# Tuning a minibinder against a bacterial NifU-related protein

The target was a bacterial NifU-related protein. The site lay on its N-terminal helical region and a nearby helical stretch from later in the chain, where aliphatic side chains sat among acidic ones. All structures were computed rather than measured, and every effect described reflects how a prediction model rated the interface.

Target sequence: MSLSDSLYKEVILDHYQNPRFRGKLESADLYEHGINPLCGDELELTINLDGNRITEIRVTGKGCSISQASGSMMAESIYGKTIAEAKDIILRFKNMILEDQDPKFDEGLEDLESMESVKKIPARIKCAVLPWNTLERAFLQLPR

Starting binder, 74 residues: QRRASADDPKYRRQFIALQRHRYRRFLRENPGADLADFARRFRANREEHAALFKPDDAPALDELMDRVLEVLRR

Co-folded model of the target and the binder:
Amino acid sequence: MSLSDSLYKEVILDHYQNPRFRGKLESADLYEHGINPLCGDELELTINLDGNRITEIRVTGKGCSISQASGSMMAESIYGKTIAEAKDIILRFKNMILEDQDPKFDEGLEDLESMESVKKIPARIKCAVLPWNTLERAFLQLPR
Amino acid sequence: QRRASADDPKYRRQFIALQRHRYRRFLRENPGADLADFARRFRANREEHAALFKPDDAPALDELMDRVLEVLRR
């Protein structure tokens, strides 16, 4: 088993079995709903902000292990970040998956590189990006 | 190729990420354990780590393993 396959398997399984930030905020500054109509994966995203900083986030939904693990990883990566920092993480993650670019994640974001191996399973790419597309849409609700 | 180079920055980041994940899991599964406990186990598993890399990378692997423990100390 290669290094990248070991990283993918172990990190995905952990986030699926021990999801971070699972739930729904009862009152939220941002709400968004993501659906992958091909496989029925869906999630809800609720976020509270203090100024430009993400102070609370919850992700809930149903679907395959990859979409759920990706949601867990996304929430963990952006918790406590500013909107600008979170937008940079979205861009780097999506470019890693969709444009075959090295994201160079470090400093607490290393788990995100585990998702690079999803490219070996083309049918699962939409599962991996669903939470990130949902987050991107949530940010479109913000003023310029 | 199936085997990574221990000198390649990308594979070094991936190995560090894998070990950080394993360390965090180790702490969850072993309340009261610390980095010294993990390091002993990590070093004892050198042959298993070597299997992830090209066979001629022994000095690079040793350096990378030291780097992992340095990173985990924060």

The binder laid its first helix across target L3, L7 and V11, which were bordered by carboxylates including E10, D14, E110 and E113. Binder L52, in the second helix, and F53, in the following loop, also reached target L3. Each trial modified the baseline, meaning the best design up to that point.

## Trial 1: R13K/L52D

R13K/L52D was predicted to impair binding. In the first helix, binder K13 kept the arginine's salt bridges to target D102 and E113 but lost its contact with K104, and the bridge from binder K10 to target E116 disappeared. Binder D52 still lay against target L3, though a carboxylate is a poor partner for leucine. Either change could have been responsible, and neither was kept.

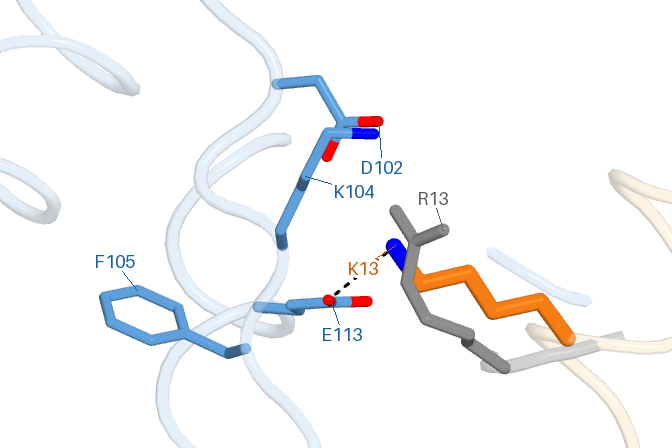
R13K is shown near target D102, K104 and E113, with the old side chain gray, the new one orange and target residues blue. Here and below, any dashes link polar atoms that lie close in one sampled model; some don't hold up in repeat predictions, and the text doesn't count them.

## Trial 2: R13Y/H21Y

With R13Y/H21Y, computed binding went down. Binder Y13 replaced the arginine's salt bridges with a hydrogen bond to target E113. Farther along the helix, H21 had touched target E10, V11 and D14 and hydrogen-bonded to the E10 backbone; Y21 met L7, V11, D14 and D111 and hydrogen-bonded to D14. Binder K10, Q14 and A17 also lost contacts, while R22 and R25 gained some. Removing a positive charge beside acidic residues may have outweighed the new packing, and the baseline stayed.

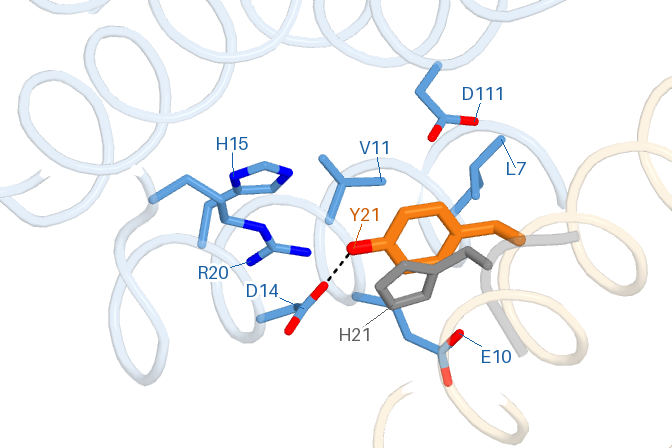
H21Y is shown among target L7, E10, V11, D14 and D111.

## Trial 3: K10E/L18F

K10E/L18F was predicted to destabilize the complex severely. In the first helix, binder K10 had paired with target E116, and L18 had nestled against target S6, L7 and E10. The variant could not be placed reliably, so its contacts were unknown. Repulsion between glutamates and crowding by a rigid ring were both plausible causes, and the pair was discarded.

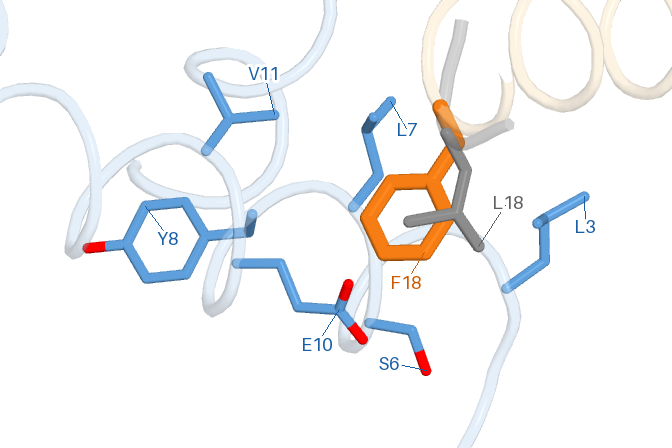
L18F is shown near target S6, L7 and E10, with the variant laid onto the earlier design's pose.

## Trial 4: F15L/R28N

Predicted binding was far weaker after F15L/R28N. Binder F15 had rested on target L3, while R28, later in the same helix, had formed a salt bridge to target D14 despite the like charge of target R20 nearby. No trustworthy arrangement emerged for the variant. Less cover for L3, the loss of the bridging charge, or both might have accounted for this, and the baseline was retained.

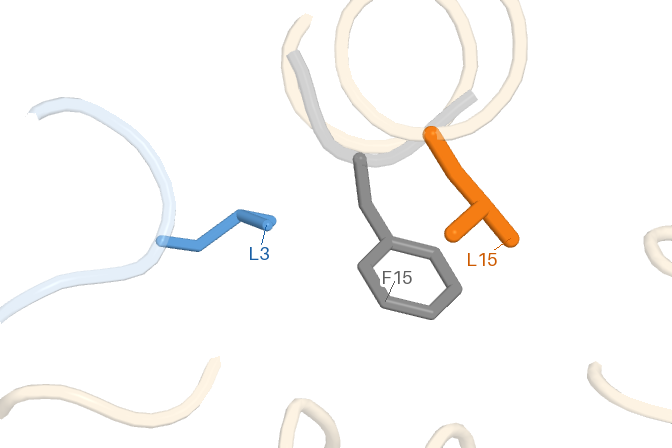
F15L is shown beside target L3.

## Trial 5: Y11L/L18N

Y11L/L18N was expected to give a much weaker binder. Binder Y11, in the first helix, had only grazed target L3, whereas L18 had sat against target S6, L7 and E10. The new complex was too uncertain to interpret. A polar amide facing target L7 seemed the likelier problem, but Y11L could not be cleared, and both changes were dropped.

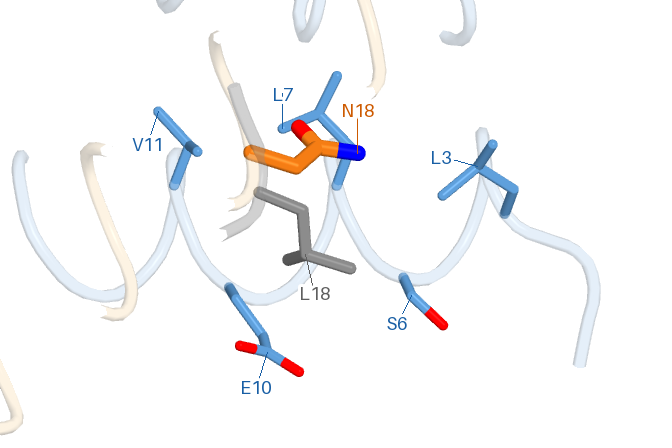
L18N is shown near target S6, L7 and E10, with the variant superimposed on the earlier design's pose.

## Trial 6: Q14F/L52H

Computed binding fell with Q14F/L52H. Binder Q14, in the first helix, had contacted target L3 and L7, and F14 extended that footprint to S4 and E113. Binder H52 remained against target L3, while binder R13 lost touch with target K104. The wider footprint did not explain the decline; possibly the more polar histidine suited L3 less well than leucine had. The starting design remained the baseline.

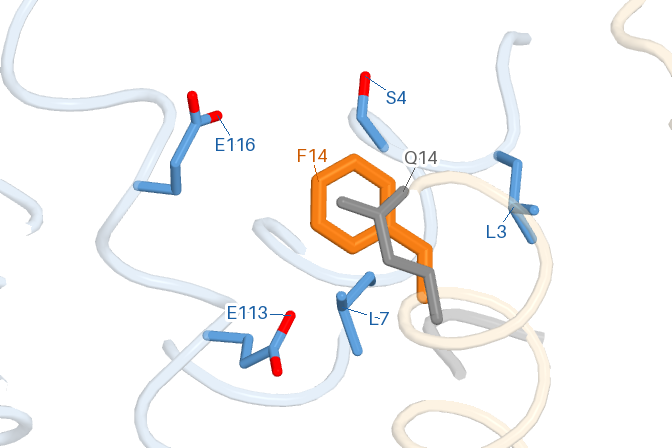
Q14F is shown with target L3, S4, L7 and E113.

## Trial 7: R20K

R20K left predicted binding essentially unchanged. At this first-helix position, binder K20 made the same salt bridge to target E110 as the arginine had. That suggested either positive side chain would serve, with no special need for a guanidinium group. The change was not carried forward.

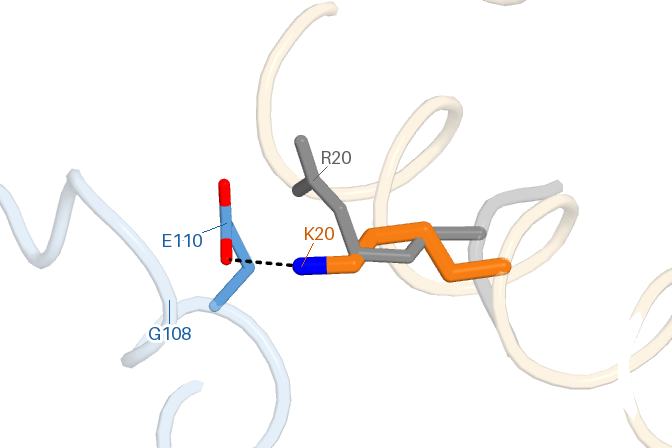
R20K is shown beside target G108 and E110.

## Trial 8: Q14W/L52F

Q14W/L52F was predicted to stabilize the complex. Binder W14 kept the glutamine's contacts with target L3 and L7, added S4 and E113, and hydrogen-bonded to E113, as an indole NH can. Binder F52 reached beyond target L3 to S2 and S6. Together the rings appeared to cover the target's N-terminal end more fully, although their contributions could not be separated. This design became the baseline.

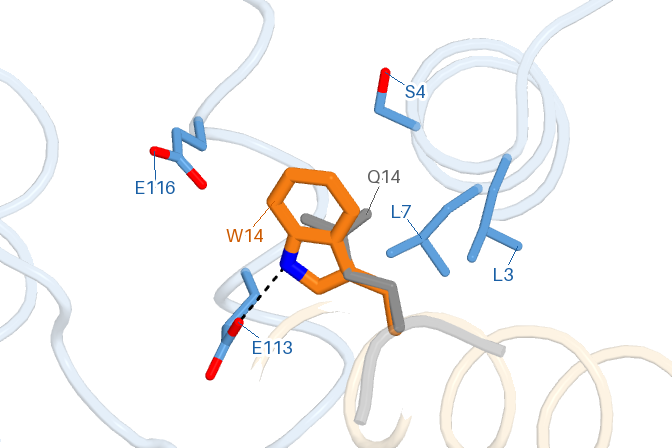
Q14W is shown with target L3, S4, L7 and E113.

## Trial 9: A17M/H21F

Adding A17M/H21F made predicted binding stronger. In the first helix, binder M17 retained the alanine's contacts with target L7 and E110 and stretched to D111. Binder F21 gave up the histidine's hydrogen bonds to target D14 and the E10 backbone, yet stayed against E10, V11 and D14 and also reached D111.

Elsewhere, binder Y11 settled onto target L3, while binder R13 let go of target D102 and K104. More nonpolar surface around target L7 and V11 apparently outweighed the lost polar interactions. Both changes joined the baseline.

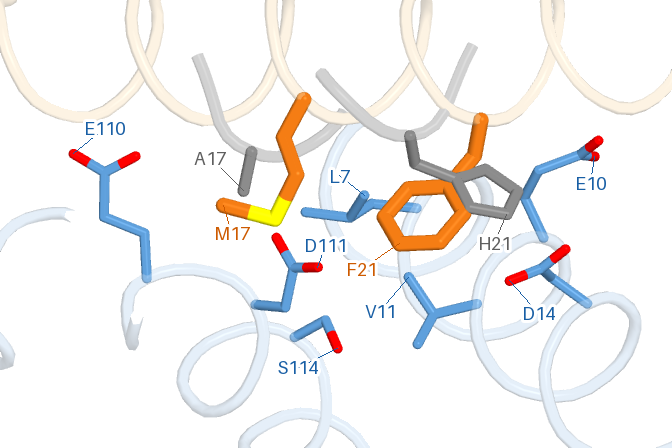
H21F and A17M are shown among target L7, E10, V11, D14, E110 and D111.

## Trial 10: M17W/R22Y

M17W/R22Y sent computed binding sharply down. Binder M17 had fitted against target L7, E110 and D111, and R22, in the same helix, had leaned on target E10. The model found no dependable placement for the variant. A bulky indole may not have fitted where flexible methionine did, and tyrosine removed a positive charge beside an acid. Neither change was adopted.

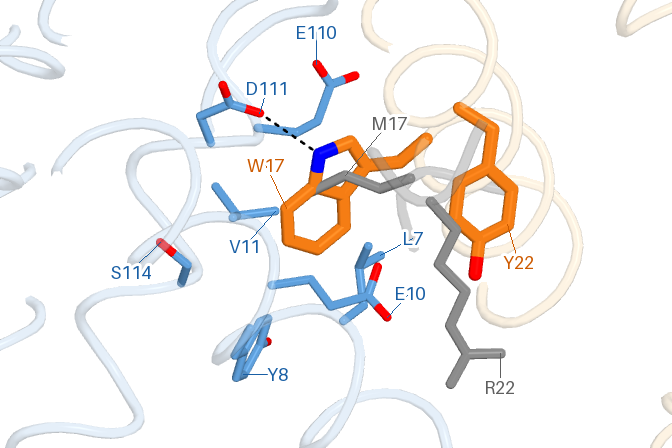
M17W and R22Y are shown with target L7, E10, V11, E110 and D111.

## Trial 11: W14P

W14P was predicted to impair binding greatly. Binder W14 had covered target L3, S4 and L7 and hydrogen-bonded to E113, whereas P14 merely brushed L3, S4 and L7. Proline also lacks the backbone NH that a helix needs, so the damage may have come from distorting the main binding helix as well as from losing the ring. The baseline kept W14.

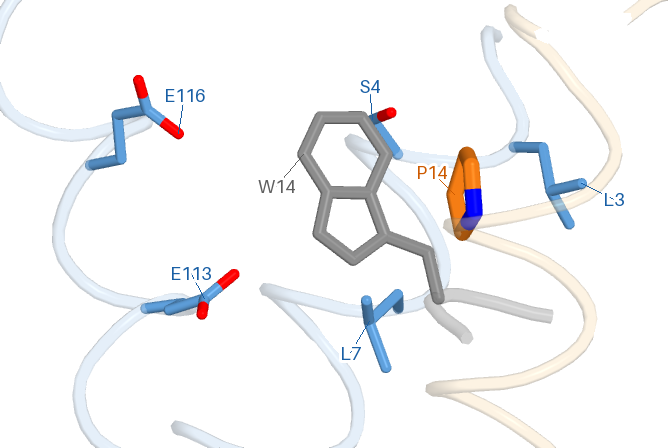
W14P is shown facing target L3, S4, L7 and E113.

## Trial 12: W14Q/L27R

With W14Q/L27R, computed binding held about level. Binder Q14 touched only target L3, and binder Y11 lost its contact with that leucine. Position 27, in the first helix, made no lasting contact as either leucine or arginine.

Unless R27 compensated indirectly, the tryptophan mattered less here than its contacts implied. That pointed toward F52 as a contributor in trial 8 and toward backbone disruption in trial 11, without proving either. The baseline was unaltered.

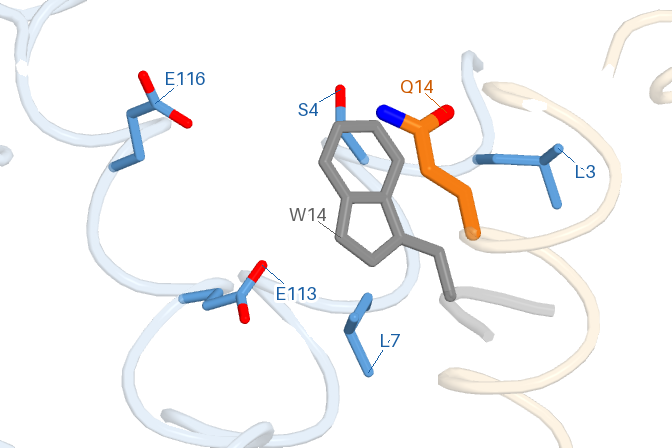
W14Q is shown near target L3, S4, L7 and E113.

## Trial 13: F15M/F52I

The F15M/F52I variant was expected to be a far weaker binder. Both binder phenylalanines had pressed against target L3, with F52 also meeting S2 and S6. Without them, the binder's position could not be predicted with confidence. Both replacements were hydrophobic, which suggested that size and shape mattered at one or both positions. The pair was rejected.

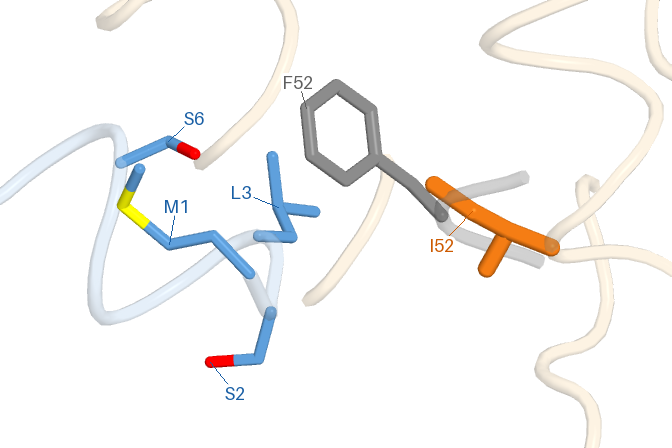
F52I is shown near target M1, S2, L3 and S6, with the variant laid onto the earlier design's pose.

## Trial 14: R28H/F52V

R28H/F52V was predicted to destabilize the complex greatly. Binder R28 had bridged to target D14 and touched N18, and F52 had covered target S2, L3 and S6; neither replacement held a consistent contact. The binder shifted, pulling its Y11 and F15 off target L3 and its L18 off target S6.

New salt bridges from binder K10 and R13 to target E113 and D102, respectively, and a contact between binder I16 and target E110 did not compensate. The changes seemed to have loosened separate anchors at once, and neither was kept.

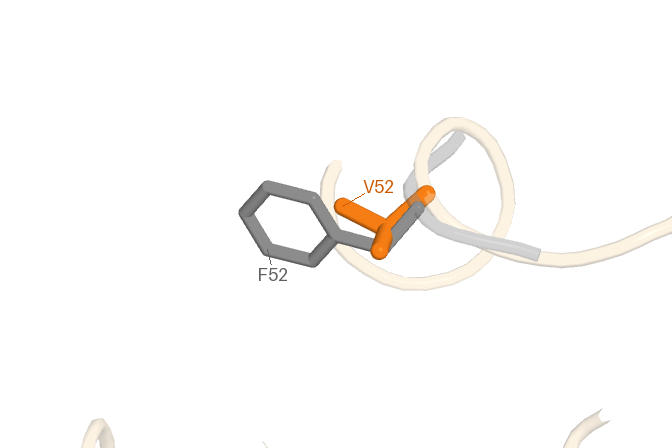
F52V is shown with the old binder laid onto the new pose and no target residue close enough to be drawn.

## Trial 15: D56E

D56E was predicted to improve binding. This binder residue sat in the loop after the second helix, and neither aspartate nor glutamate engaged the target persistently, so the contacts did not explain the gain. An effect on the loop near binder F52 and F53 was conceivable but speculative. E56 entered the baseline.

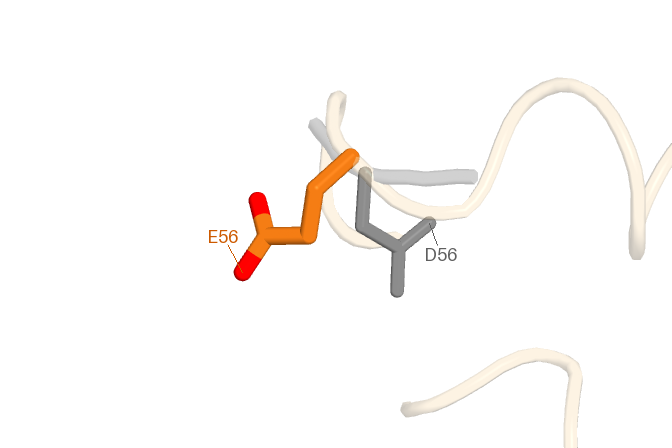
D56E is shown with no target residue near enough to be drawn.

## Trial 16: L18V/R22H

After L18V/R22H, predicted binding was much weaker. Binder L18 had lain against target S6, L7 and E10, and binder R22 against target E10; the variant gave no reliable complex to compare. Valine is shorter than leucine and less comfortable in a helix, while histidine lacks arginine's reach and dependable charge. Either could have contributed, and both were set aside.

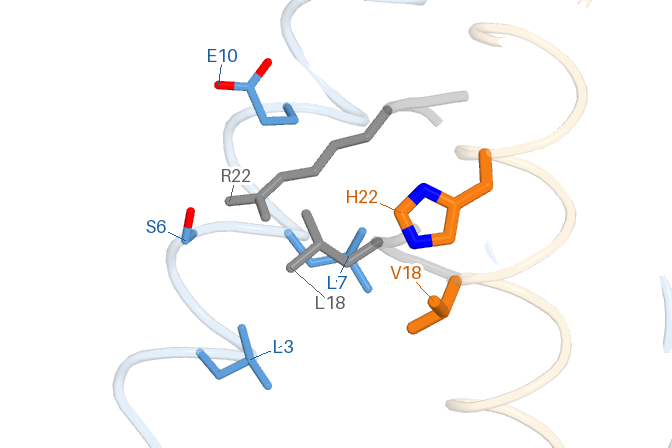
L18V and R22H are shown with target L3, S6, L7 and E10.

## The resulting design

The best design overall came from trial 15 and carried Q14W/A17M/H21F/L52F/D56E. Its predicted binding was far stronger than that of the starting design, and its interface was modelled with confidence.

Final sequence: QRRASADDPKYRRWFIMLQRFRYRRFLRENPGADLADFARRFRANREEHAAFFKPEDAPALDELMDRVLEVLRR

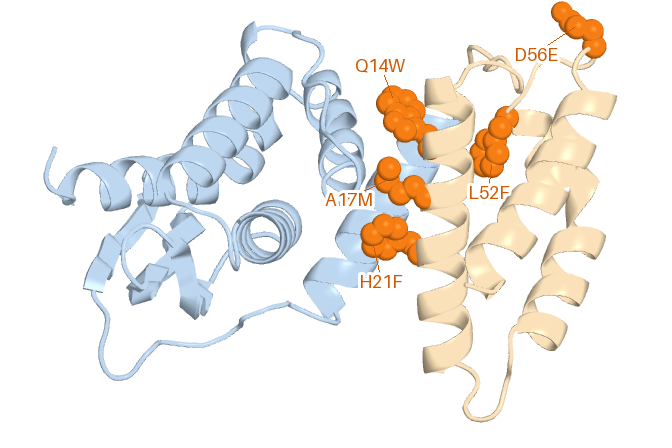
The whole final complex is shown with the target pale blue, the binder pale orange and the side chains that differ from the start as orange spheres.

## What this target wants from a binder

The predictions favored a helix with a nonpolar face over target L3, L7 and V11. Binder F15 and F52 gathered around L3, supported by Y11, F53 and W14, although the tryptophan appeared replaceable by glutamine. Flexible M17, leucine at 18 and aromatic F21 continued that face. Most of these preferences were inferred from paired changes.

Around this core, the favored design met the target's acids with positive side chains: binder K10 with E116, R13 with E113, R20 with D111, R25 with E10, and R24 and R28 with D14. Lysine served about equally at binder position 20 in the starting design, and glutamate was preferred to aspartate at 56 for no evident reason.

The predictions disfavored proline at binder position 14, every pair of changes that replaced F15 or L18, and pairs that put a polar or branched residue at 52 in place of the baseline's leucine or phenylalanine. They also argued against pairs that removed a positive charge facing the acidic rim, including the one that placed tryptophan at 17.